# Designing a minibinder for a DUF3127 domain-containing protein

The target is a DUF3127 domain-containing protein from Bacteroidota.

Target sequence: MHITGKLFEIGPPQQVSESFKKRNFVVEYIENPQYPEYISFELIQDKCDLLDGFTEKEEITVHFNLRGRKWTNPEGVVKYFNALQAWRLEKSNKSNDAAASNLSPSDLEDDLPF

Starting binder: PLSEAERARRTREIFASFNRELAARGLRPVELDPASRDDLIMLYPPVAALARRVGNDEGLRRFAELIAQ

A model of the two together, with the target as the first chain:
């Protein structure tokens, strides 16, 4: 899956445990100019470095996996967890035209969970 | 990188350790269907909370290692 929007916020790398780190970032996504959407993505482990060449306010394309899991806690309460896990970031060629022209490559890996 | 079968086996062992601690406290076991590494990563927060609750630091360490690979 992928979306194109403005890189709105770059989060710091976060060492969650001795062996696990993550990093969040936010994209401003606009379908209706009056109601922008702010979409949080996460980068895991070595993917945290994907942001090193990017700056806020750049137009980017984010390739991500939509993940969801059901969790029943020890009290029997069902919780749902969702994540938008980014695996590739691209800078837009042009801020307004190039995003539309880059659609529809035949990429099977975008659809496969691993 | 781990094979899917090895990842599944280690996942079951880790959750069995948590479920033993839960049973000792009269609590329900947590159930987890087969999951990819990326699916397991999103469960780190609830697993970390569980480890703190039942005092299973080793189970959490093994889980963090599993999802790092």

All structures and changes in binding described here are computed, not measured.

## 1. V30L

What does a longer side chain do in the binder's loop?

V30L is predicted to be neutral, so the parent stays. Val30 rests against the target's Trp71 and Pro74, whereas leucine keeps only the Trp71 contact.

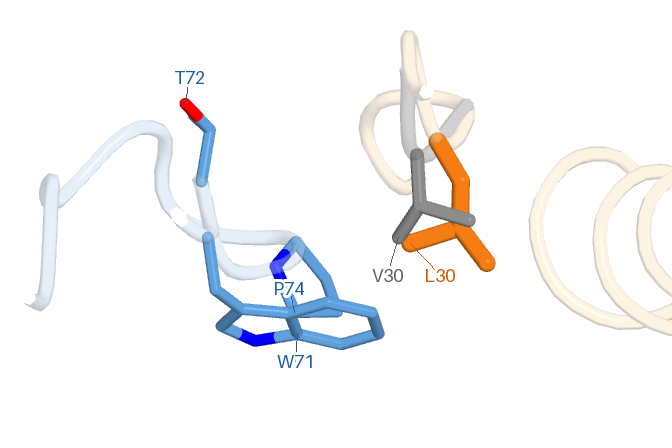
V30L beside target Trp71, Thr72 and Pro74, with the old side chain gray, the new one orange and target residues blue. The close-ups each come from a single predicted structure, whose polar contacts are dashed; the discussion ignores those that don't recur across predictions.

## 2. R37Y, D38H and M42Y

How does the binder's second helix respond to three new rings?

Predicted binding is weaker, and the mutant is dropped. It has no reliable pose. In the parent, Arg37 grazes target Gln45, Asp38 hydrogen-bonds to Gln85 through backbone, and Met42 lies against Arg67, Gly68, Arg69 and Phe81. Crowding is plausible, but no single mutation can be blamed.

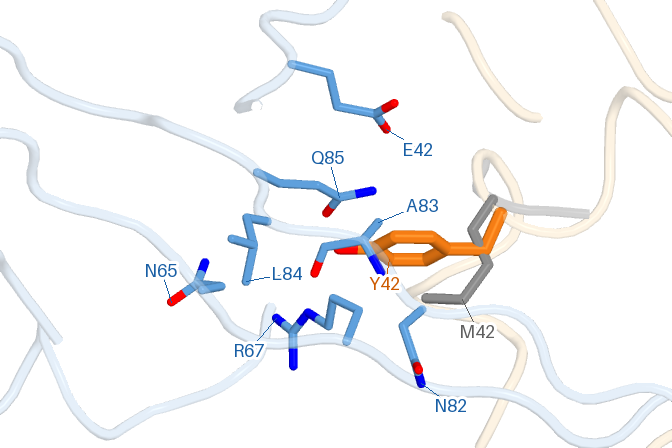
M42Y, overlaid on the parent's pose, near target Arg67, Asn82, Ala83 and Gln85.

## 3. L43F

What happens when an aromatic residue replaces the binder's Leu43?

L43F is predicted to boost binding and is carried forward. Leucine contacts only the target's Arg69, while phenylalanine also reaches Trp71 and Phe81. Its broad ring probably suits this aromatic patch, outweighing the loss of binder Asp39's packing against Arg69.

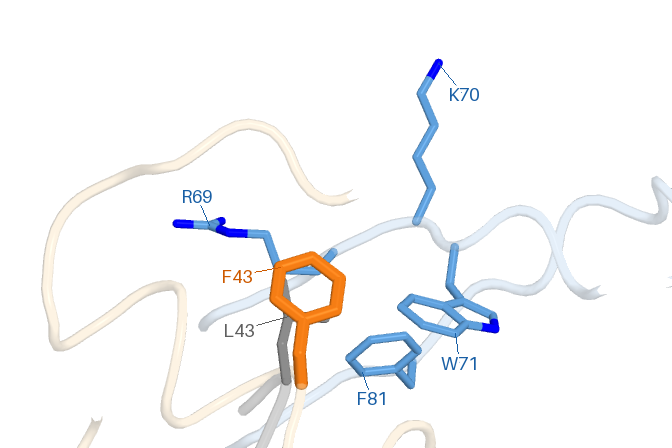
L43F with target Arg69, Trp71 and Phe81.

## 4. M42L

How does branched leucine compare with flexible methionine?

Here M42L is predicted to diminish binding, so Met42 remains. Methionine spans the target's Arg67, Gly68, Arg69, Phe81, Asn82 and Ala83. Leucine retains only the arginines, suggesting a poorer fit in this parent.

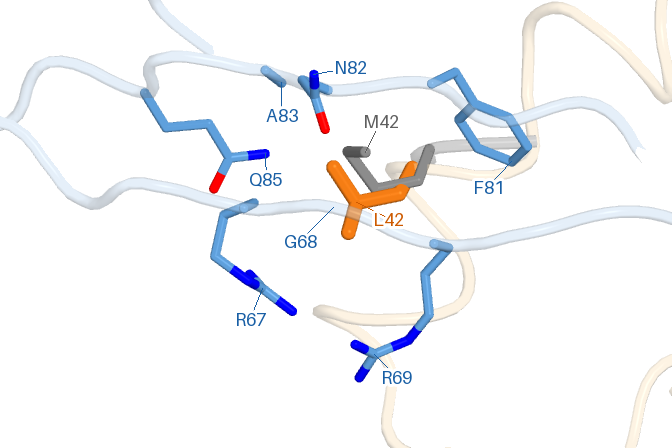
M42L with target Arg67, Arg69, Phe81 and Ala83.

## 5. D39H, I41V and A64V

What follows from replacing an acid and introducing two valines?

Predicted binding is much stronger, and this mutant becomes the parent. Binder Asp39's salt bridges to target Arg67 and Arg69 give way to histidine packing on both and hydrogen-bonding to Arg69. Val41 preserves isoleucine's contacts with Phe20 and Ile44. Val64 merely brushes Ser17 and Phe20, losing alanine's backbone hydrogen bond to Ser17.

The binder's loop also engages: Glu31 packs against target Thr72 and forms a backbone hydrogen bond with it, while Leu32 meets Arg69. This may explain the gain, which belongs to the three mutations jointly.

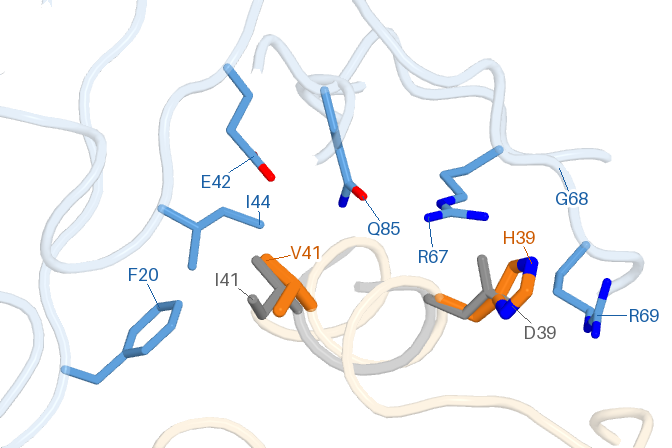
I41V and D39H, with the old binder overlaid on the new pose, near target Phe20, Ile44, Arg67 and Arg69.

## 6. D33S

What does serine do in place of the loop's aspartate?

D33S is predicted to be severely damaging and is discarded. Binder Asp33 only skims target Arg69 and Lys70, and serine makes no stable contact. The neighboring Glu31 and Leu32 also lose their hold on Thr72 and Arg69. Aspartate may position the loop through its attraction to the basic surface.

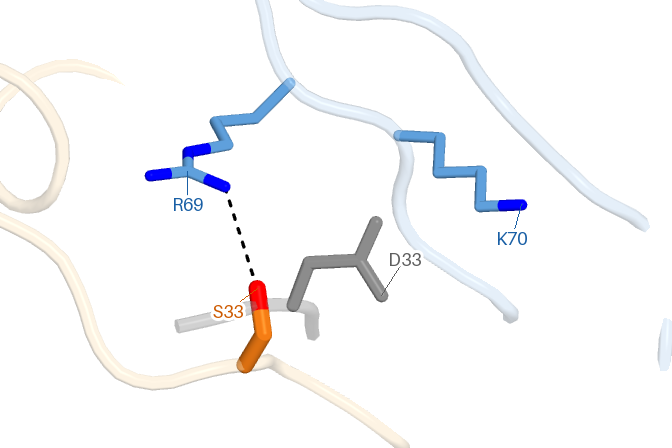
D33S beside target Arg69 and Lys70.

## 7. H39D and F43L

What if two binder positions return to their starting residues?

Predicted binding is far weaker, leaving the parent unchanged. Asp39 regains salt bridges to target Arg67 and Arg69 in place of histidine's hydrogen bond. Leu43 keeps Arg69 and Phe81 but misses Trp71, and the loop contacts of binder Glu31 and Leu32 disappear. The salt bridges apparently cannot compensate.

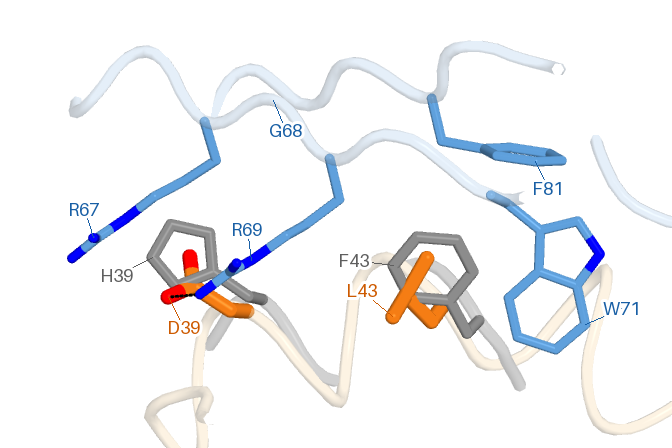
H39D and F43L with target Arg67, Arg69, Trp71 and Phe81.

## 8. P46D and A49V

How do an acid and a valine fare further along the second helix?

The pair is predicted to be strongly deleterious and is rejected. No trustworthy pose emerges. The parent's Pro46 sits against target Trp71 and Phe81, while Ala49 has no consistent contact. Burying a charge against those rings is the likely cost, though valine could contribute.

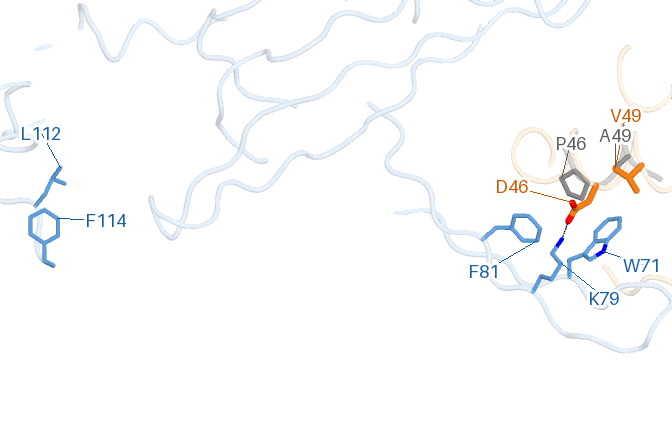
P46D and A49V with target Trp71, Lys79 and Phe81.

## 9. R28Y

What changes when tyrosine replaces the loop's Arg28?

R28Y is predicted to be tolerated, without displacing the parent. Both residues touch target Pro74 and Gly76 and share a backbone hydrogen bond with Pro74, which needs no particular side chain. New contacts from Tyr28 to Glu75, and from binder Asp38 to Arg67, bring no clear benefit.

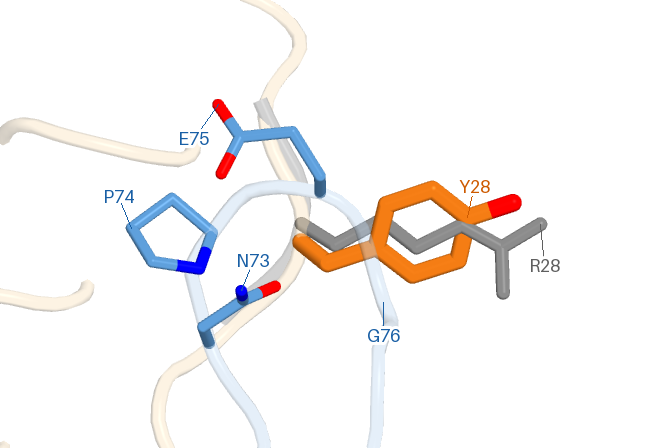
R28Y beside target Pro74, Glu75 and Gly76.

## 10. F43L

What does this reversion do with binder His39 still present?

F43L alone is predicted to diminish binding sharply, so Phe43 stays. Leucine retains target Phe81 but loses Arg69 and Trp71, and the binder's Glu31 and Leu32 detach again. The ring therefore seems to support the loop as well. This mutation could account for mutant 7's decline by itself.

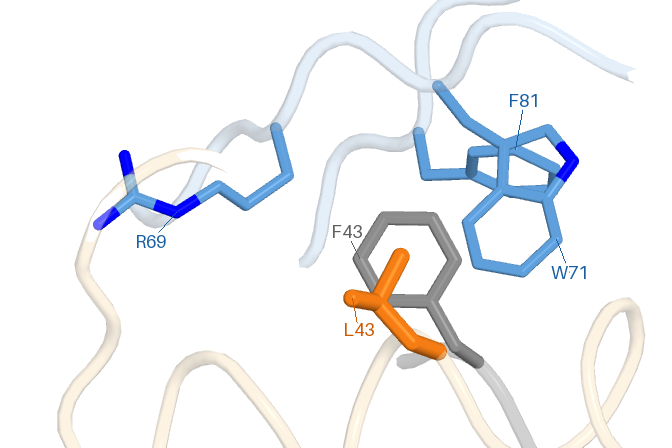
F43L with target Arg69, Trp71 and Phe81.

## 11. M42L

How does leucine fare in a parent carrying His39, Val41 and Val64?

M42L is now predicted to be advantageous and is adopted. Leucine preserves all of methionine's partners, target Arg67 through Arg69 and Phe81 through Ala83. Binder Asp33 gains packing and a salt bridge with Lys70, although Glu31 and Leu32 lose their packing and His39 its hydrogen bond. The contrast with mutant 4 suggests that leucine's fit depends on its surroundings.

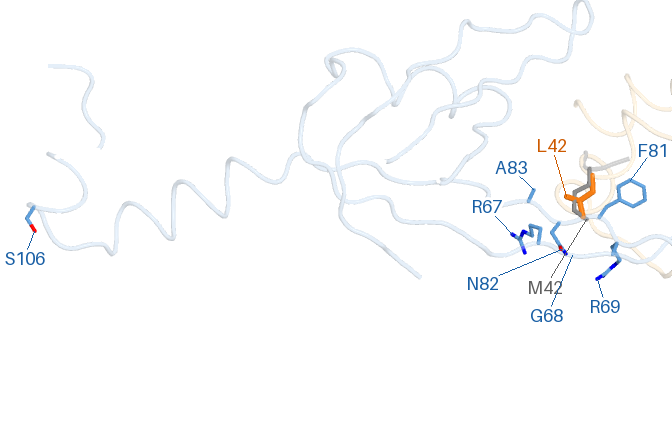
M42L among target Arg67, Gly68, Arg69, Phe81, Asn82 and Ala83.

## 12. H39D, L42I and F43L

What do the two reversions do alongside an isoleucine?

Predicted binding is weaker, and the parent stands. Asp39 swaps histidine's packing on target Arg67 for a salt bridge, Ile42 loses Asn82 and Ala83, and Leu43 loses Lys70 and Phe81. Binder Leu50 gains Trp71, but Glu31 and Asp33 release Thr72 and Lys70. The result fits the earlier F43L mutants without isolating a cause.

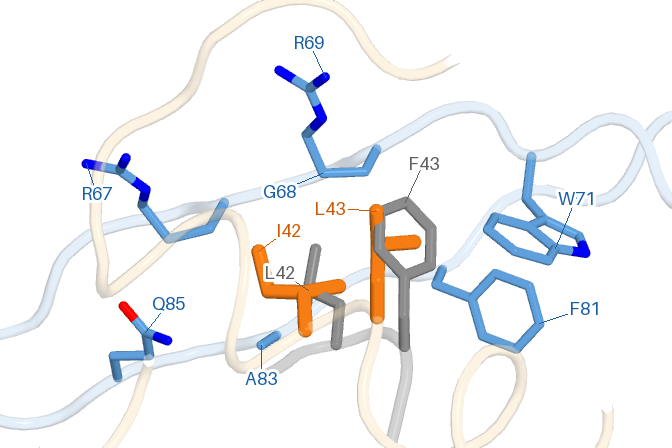
L42I and F43L with target Arg69, Trp71, Phe81 and Ala83.

## 13. L50F

What does a ring at binder position 50 do?

L50F is predicted to be deleterious and is not kept. Leucine scarcely reaches target Pro74, whereas phenylalanine packs against both Pro74 and Trp71. Binder Leu32 also gains Trp71, but Glu31 loses its hydrogen bond to Thr72 and Asp33 its packing on Lys70. The added bulk may shift the loop.

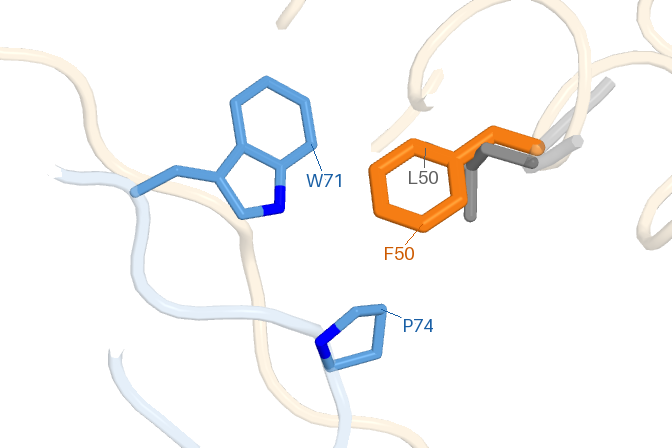
L50F beside target Trp71 and Pro74.

## 14. D38Y

How does tyrosine compare with the binder's Asp38?

Predicted binding is much weaker, so aspartate is retained. The mutant's pose is uncertain. Asp38 packs and forms a salt bridge with target Arg67, and has a backbone hydrogen bond to Gln85. Tyrosine removes the charge and may be too large, consistent with mutant 2, which also places a ring here.

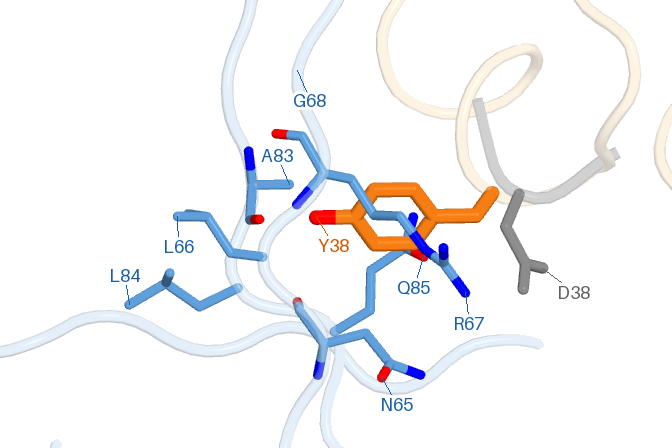
D38Y, overlaid on the parent's pose, near target Asn65, Arg67 and Gln85.

## 15. L22I and Y44L

What do two aliphatic substitutions in separate helices do?

Together they are predicted to boost binding, and both are carried forward. Ile22 keeps leucine's contact with target Pro74. Leu44 keeps tyrosine's contact with Val16 and adds Phe20, perhaps fitting this nonpolar patch more closely. Binder Val30 gains Asn73, while Asp33 loses packing on Lys70. The two mutations' contributions cannot be separated.

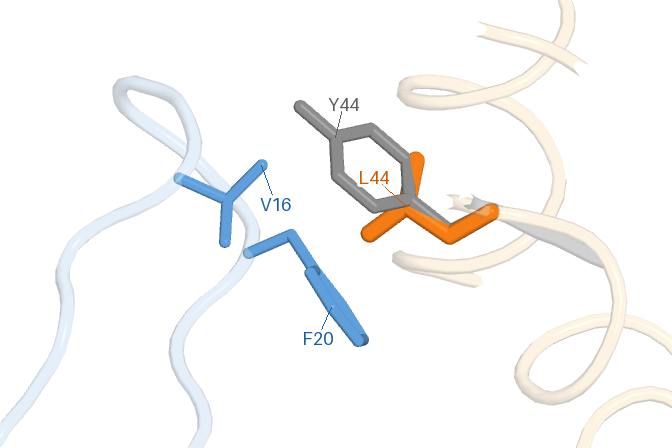
Y44L beside target Val16 and Phe20.

## 16. L42V

What happens when the binder's Leu42 is shortened?

L42V is predicted to be neutral, and the parent is kept. Valine holds target Arg69, Phe81 and Asn82 but gives up Arg67, Gly68 and Ala83. Binder Leu44 loses Val16, while Asp33 gains a backbone hydrogen bond to Arg69. These contacts do not readily explain the unchanged outcome.

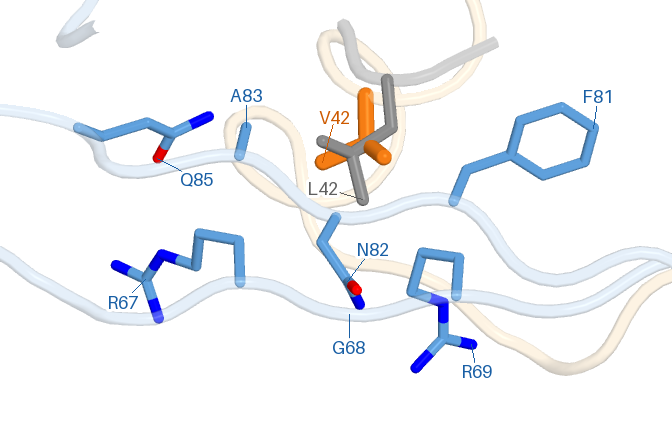
L42V with target Arg67, Arg69, Phe81 and Asn82.

## What the target wants from a binder

Mutant 15 is the best design overall, with far stronger predicted binding than the start and a confidently modelled interface. It carries L22I, D39H, I41V, M42L, L43F, Y44L and A64V.

Final binder: PLSEAERARRTREIFASFNREIAARGLRPVELDPASRDHLVLFLPPVAALARRVGNDEGLRRFVELIAQ

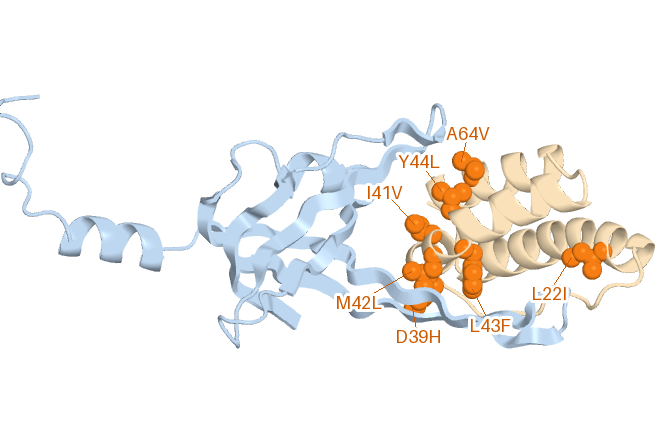
The final complex, with the target pale blue, the binder pale orange and side chains that differ from the start as orange spheres.

The predictions favor nonpolar packing from the binder's second helix onto the target's strands. Phe43 has the clearest support, covering target Arg69, Lys70, Trp71 and Phe81, with Pro46 alongside. Position 42 suits leucine or valine in the later parents, but methionine over leucine in an earlier one. Val41 and Leu44 meet target Phe20, and His39 lies against Arg67 and Arg69, though each is supported only in combination.

The models also favor aspartates at binder positions 33 and 38, facing target Lys70 and Arg67, and a loop whose backbone bonds to Thr72 and Pro74. Positions 28 and 30 allow some variation. The predictions argue against leucine at 43, serine at 33, added rings at 38 or 50 and, less certainly, a charge at 46. Extra contacts appear to be of little use when they unsettle the loop.